A tryptophan on a loop, just ahead of a closely spaced pair of cysteines, was the landmark of the site on this target, an AhpC/TSA family protein from Flavobacteriales. The binder was a helical miniprotein of 80 residues. All structures and verdicts here came from computation, and no affinity was measured.

Target sequence: MMKGFHIYLILISVCLACTNQAPENISVKNYPITDTIPIYDFEDLEPLLYTNSDTTYMVNFWAMWCAPCVKELPYFVEYAKSNRNQKTKVIYISLDFPKDIDSKIKPFLKRKNITSKVILLDDPDSNYWIDEIDPNWSGAIPFTIVFNKEKREYFERSFESLQDLENTIHKHFNTN

Starting binder: QNLADYSKRYLEEAEEMLEELEEELEEEEDEELEELKKLFKKVIEEFEKALKEGDEDASREAARMFLQYRMMFYYRKRNQ

Backbone model:
């Protein structure tokens, strides 16, 4: 059992040396925290579980300590690549410990070539947010929500293969 | 609700789950259940200490541990 470090990274650098007045189009939309994993409570996370778009989102709740979660991760990566015309996006919600972000989670994501969005959910009231997400959810992971503006499906299981994932999605979503 | 309220509920839940684990171990030896039993005893201790000291950081850490151990417990039950 590893003892953690509470490290809060504030990536604000105001370097005033020889800078000119920056153009207005140096957008603030870029580069806030490109190599960090944001830490959300449930209030911050909840809006990401809904959409008004035709994009299909696959939101996967996982952790490194969950072997079946780790086993299925490549299937989600391959699914997103092979279904480019489907407008599918994957968001990973890690239930790992915040103290492990830099020492364990980031190195793991690099080794697995995971480039989709990763968010760490850190909210101690887990009975509340598990029930709020899906009252039928036991709270076990892996757990996957697949949705767009018209449909929403919940999967409390691991996928056994890319084919299992593809068959499941095609059965529930109009992608044939 | 505040940290103390959920910590008290989770302490009670952990104690109930520990009792269930102990009952299962009376019927069948299982190394994974023995390890899980140790983990539940540890998190119960962490909750008790955090509540006694009013330590919010300790309560949050205990809640993270409990979430992990509870998910391991339910994953095992689902696959029996």
């Amino acid at each position: 059992m590893m003892k953690g470090f509470h490290i809060y990274l504030i990536l604000i650098s105001v370097c005033l040396a020889c800078t000119n007045q920056a153009p207005e189009n140096i957008s603030v939309k870029n580069y806030p925290i490109t190599d960090t994993i944001p830490i959300y409570d449930f209030e911050d996370l909840e809006p990401l579980l809904y959409t008004n778009s035709d994009t299909t989102y696959m939101v996967n709740f996982w952790a490194m300590w969950c072997a079946p979660c780790v086993k299925e991760l490549p299937y989600f990566v391959e699914y997103a690549k092979s279904n480019r015309n489907q407008k599918t996006k994957v968001i990973y919600i890690s239930l790992d410990f915040p103290k492990d972000i830099d020492s364990k989670i980031k190195p793991f994501l690099k080794r697995k070539n995971i480039t989709s969005k990763v968010i760490l959910l850190d909210d101690p009231d887990s009975n509340y947010w598990i029930d709020e997400i899906d009252p039928n959810w036991s709270g076990a992971i892996p757990f996957t929500i697949v949705f767009n503006k018209e449909k929403r499906e919940y999967f409390e299981r691991s996928f056994e293969s890319l084919q299992d994932l593809e068959n499941t999605i095609h059965k529930h979503f109009n992608t044939n | 609700q505040n940290l103390a309220d959920y910590s008290k509920r989770y302490l009670e839940e952990a104690e109930e789950m520990l009792e269930e684990l102990e009952e299962e171990l009376e019927e069948e030896e299982d190394e994974e259940l023995e390890e899980l039993k140790k983990l539940f005893k540890k998190v119960i201790e962490e909750f008790e200490k955090a509540l006694k000291e009013g330590d919010e950081d300790a309560s949050r850490e205990a809640a993270r541990m409990f979430l992990q151990y509870r998910m391991m417990f339910y994953y095992r039950k689902r696959n029996q």

The binder's helix 3 lay across that tryptophan, W65, and the target's L95, F97 and W129, while helix 1 met the target's stretch from P124 to N127. Each trial altered the template, the best design up to that point.

## Trial 1: R64M, R78F

With the helix 3 replacements R64M and R78F, predicted affinity fell sharply. Binder R64 had rested against target F97 and P98 and formed a salt bridge with D122; methionine lay against D123 and P124 instead, in a shifted pose. Phenylalanine only grazed target E156, which R78 had held by a salt bridge and a backbone hydrogen bond. Losing either charge pair could have been responsible.

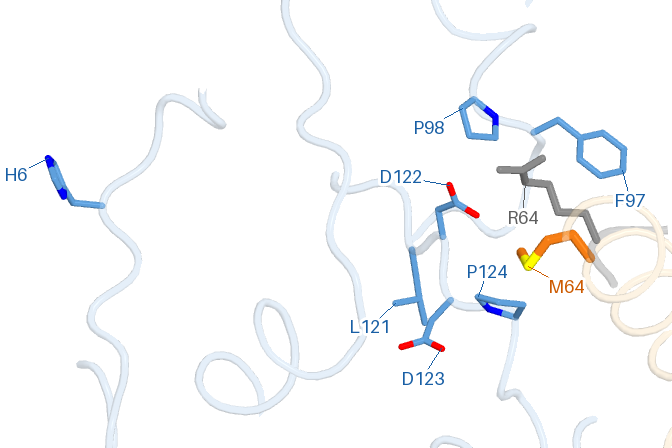
R64M near target F97, P98, D122 and P124, with the old side chain gray, the new one orange and target residues blue. Throughout, dashed lines are the polar contacts of just the one model drawn; the text follows the consensus of the predictions, so the two can differ.

## Trial 2: R60K, Q68D, Y74E, R78Y

Combining R60K, Q68D, Y74E and R78Y in helix 3 gave a design far inferior by the score. No reliable pose emerged. Two arginines that had paired with target D122 and E156 were gone, and a carboxylate replaced the glutamine beside target W65, but these effects could not be separated.

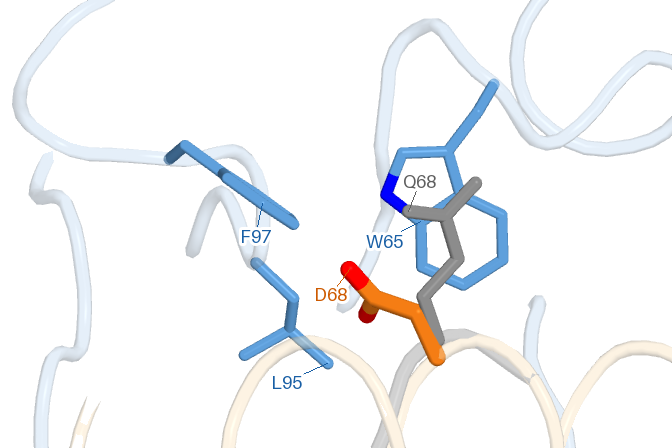
Q68D, laid onto the template's pose, near target W65, L95 and F97.

## Trial 3: Q68M

The single replacement Q68M improved the modelled interface. Glutamine had touched only target W65, whereas methionine also reached F97. Its flexible, nonpolar chain probably fitted well against the two aromatic rings. This design became the template.

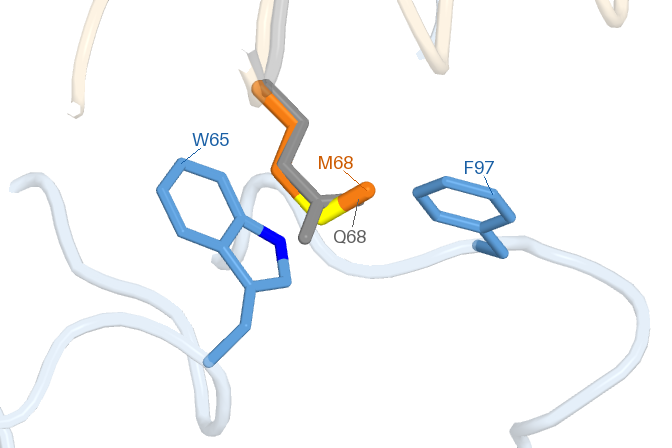
Q68M beside target W65 and F97.

## Trial 4: R60Q, R64F

R60Q together with R64F was predicted to be severely damaging. Both helix 3 arginines had formed salt bridges with target D122, which neither glutamine nor phenylalanine could reproduce. The binder could no longer be placed with confidence, suggesting a need for positive charge here.

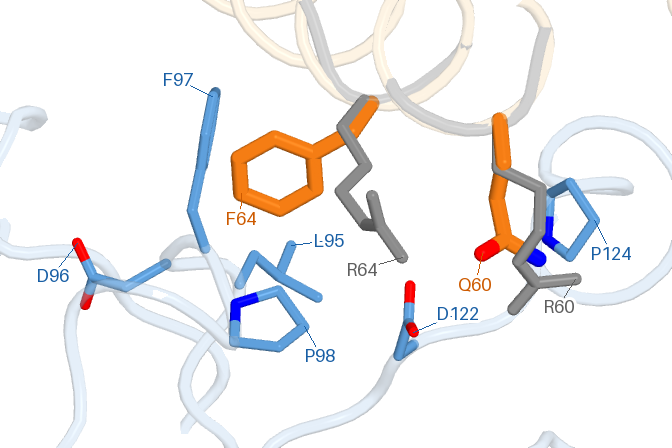
R60Q and R64F, laid onto the template's pose, near target F97, P98, D122 and P124.

## Trial 5: R64E, R70Y

The variant carrying R64E and R70Y was predicted to bind much worse. Its pose was uncertain. On the template's geometry, glutamate would have faced the like charge of target D122, while the arginine that hydrogen-bonded to target S126 and N127 was removed. Either change may have sufficed.

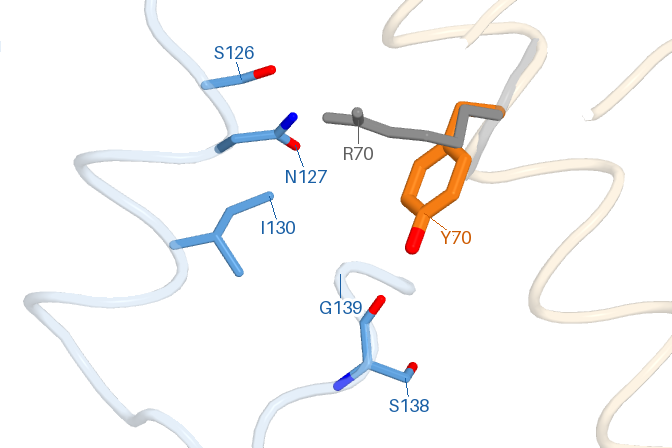
R70Y, laid onto the template's pose, near target S126, N127 and I130.

## Trial 6: Y75R

Under Y75R alone, the modelled interface deteriorated greatly. The helix 3 tyrosine had lain against target P68. In the shifted pose, arginine instead touched target Y50 and hydrogen-bonded to its backbone, while binder Y10 lost contacts with target D125 and N127. A long, charged side chain apparently did not suit the original position.

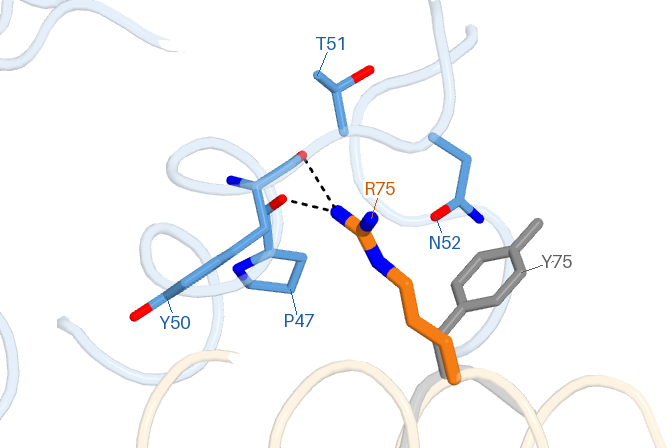
Y75R, with the old binder laid onto the new pose, near target P47, Y50 and T51.

## Trial 7: E13T, E26D, M68K, Y74A

Predicted affinity rose with E13T, E26D, M68K and Y74A. In helix 1, threonine kept the hydrogen bond to target N127 and added packing, while residue 26 made no lasting contact. In helix 3, lysine retained target W65 but not F97, and alanine settled against target G139 and A140, where tyrosine had only brushed the loop.

The pose shifted, bringing binder M71 onto target W137 and giving binder R9 a backbone hydrogen bond with N127. The smaller residue 74 may have allowed a closer approach, although no replacement was isolated. All four entered the template.

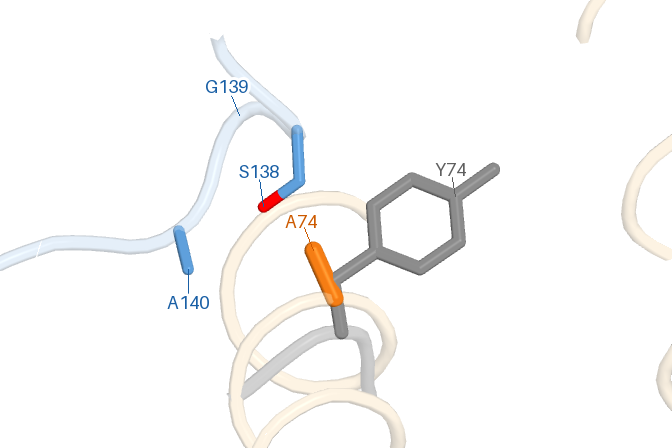
Y74A beside target S138, G139 and A140.

## Trial 8: A63S

A63S was predicted to be tolerated, without gain. This helix 3 position rested on target P124 as either alanine or serine, so the added hydroxyl seemed to matter little. The template kept alanine.

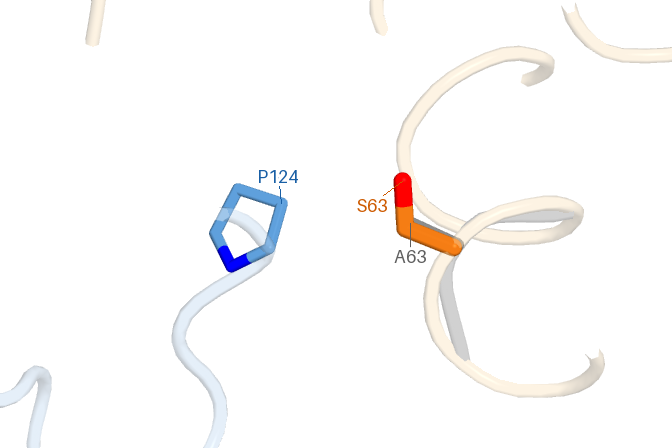
A63S beside target P124.

## Trial 9: Y6F, R9E, M65S, Y75N

The set Y6F, R9E, M65S and Y75N proved greatly inferior by the score. In helix 1, phenylalanine preserved the packing on target P124 and D125, but R9E turned a salt bridge with D125 into an encounter of like charges. In helix 3, serine nearly lost the contact that binder M65 had made with target F97. Asparagine left target P68 for A140 and the backbone of I141. Repulsion and lost packing were both plausible causes.

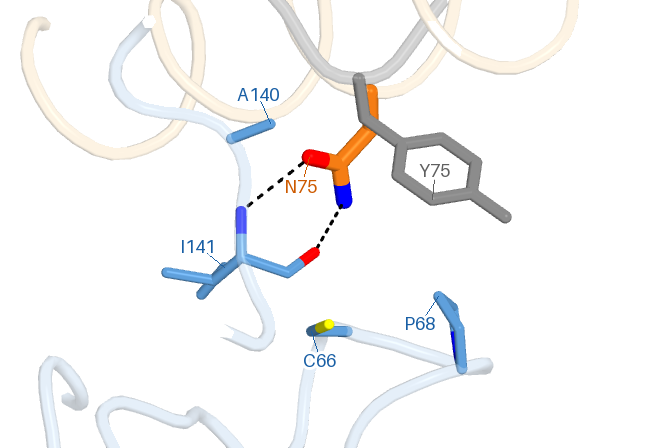
Y75N near target P68, A140 and I141.

## Trial 10: Y10N, M17L

With Y10N and M17L in helix 1, the binder was predicted to bind better. Tyrosine had by then only skimmed target N127, whereas the short amide side chain hydrogen-bonded to the backbone of target P124. Binder R70 also gained a hydrogen bond to target S126. Residue 17 had no persistent target contact, although an indirect contribution remained possible. Both replacements were carried forward.

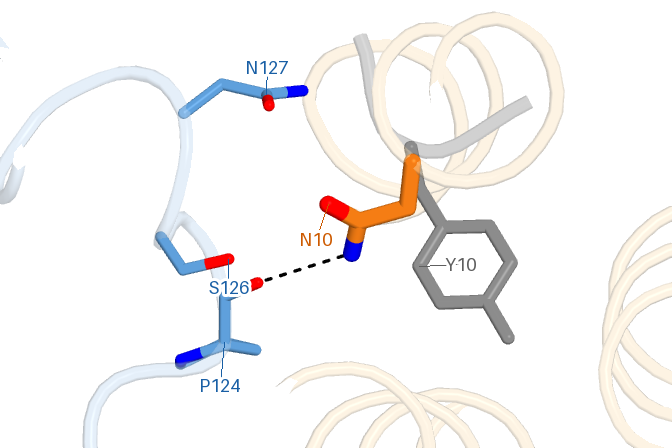
Y10N near target P124, S126 and N127.

## Trial 11: E29P, A63S

E29P with A63S left predicted affinity essentially unchanged. Residue 29 lay in a binder loop with no regular target contact, and serine again sat on target P124. Neither replacement was retained.

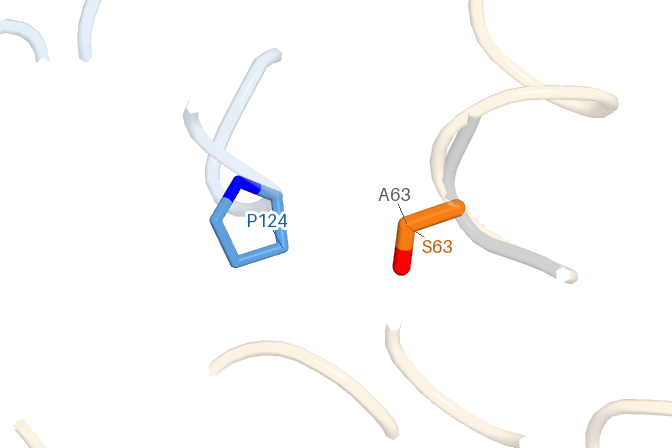
A63S next to target P124.

## Trial 12: K68L

Predicted affinity fell with K68L. Leucine touched target W65, as lysine had, but binder M72, a helical turn away, lost its contact with that ring. The branched side chain may have disturbed their shared packing.

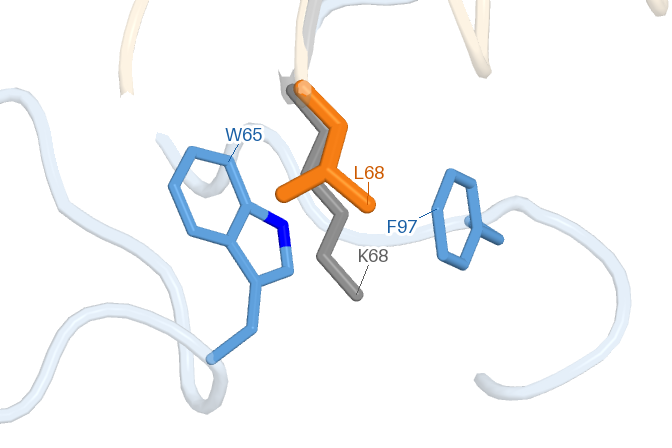
K68L near target W65 and F97.

## Trial 13: N10Y, L67P

N10Y and L67P together were predicted to be highly damaging. No dependable pose was found. Asparagine had bonded to the backbone of target P124, and leucine had rested on target W129. Since earlier templates had accommodated Y10, the likelier cause was proline, which lacks a backbone NH and could have distorted helix 3.

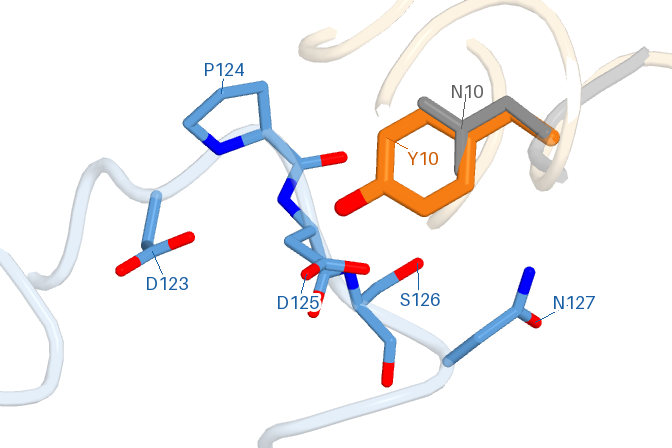
N10Y, laid onto the template's pose, near target P124, D125 and N127.

## Trial 14: K68F

The K68F variant was predicted to bind worse. Phenylalanine reached both target W65 and F97, yet binder M72 again lost W65. Taken with the methionine and leucine results, this suggested that a slender, flexible chain mattered more here than hydrophobicity alone.

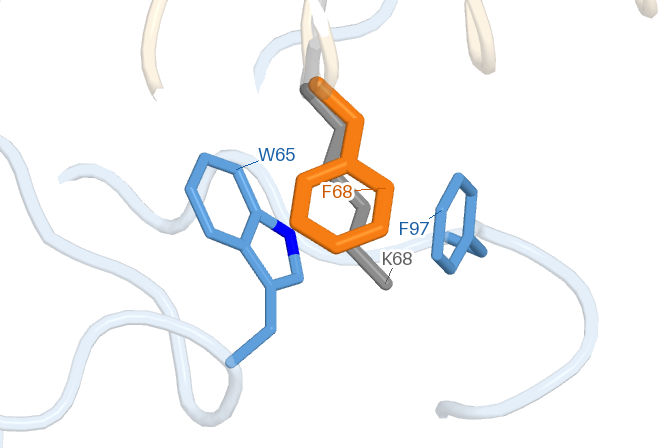
K68F near target W65 and F97.

## Trial 15: Y75T

After Y75T, the design was about level with the template by the score. Threonine exchanged target P68 for packing on A140 and a hydrogen bond to the backbone of I141, apparently an even trade. Asparagine had made the same contacts in trial 9, hinting that the loss there arose from the other replacements. The template kept tyrosine.

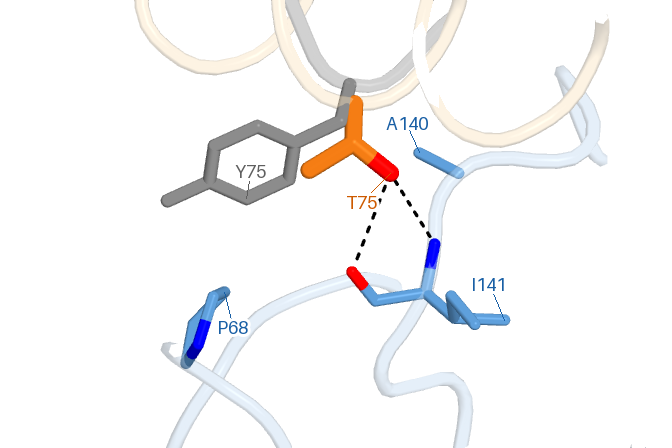
Y75T near target P68, A140 and I141.

## What the predictions favored

The best design came from trial 10 and was far superior to the start by the score, with a confidently modelled interface. It carried Y10N, E13T, M17L, E26D, Q68K and Y74A.

Final binder: QNLADYSKRNLETAEELLEELEEELDEEEDEELEELKKLFKKVIEEFEKALKEGDEDASREAARMFLKYRMMFAYRKRNQ

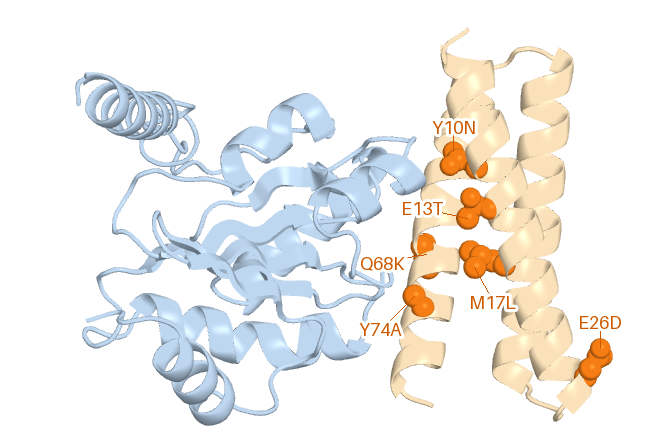
The final complex, with the target pale blue, the binder pale orange and side chains differing from the start shown as orange spheres.

The predictions favored a nonpolar core on helix 3: binder M71 among target W65, L95, W129, W137, G139 and I141, flanked by M65 on F97, L67 on W129 and M72 on W65. Position 68 did best with an unbranched chain, lysine or methionine. Small residues fitted at 63 and 74, and position 75 accepted tyrosine or threonine.

Around this core, the favored designs set binder R9 against target D125, R60 and R64 against D122, and R78 against E156, although these arginines were only ever replaced alongside other residues. Binder N10, T13 and R70 supplied hydrogen bonds to target P124, S126 and N127. The predictions argued against removing or reversing those positive charges, and against leucine or phenylalanine at 68, arginine at 75 and, probably, proline within helix 3.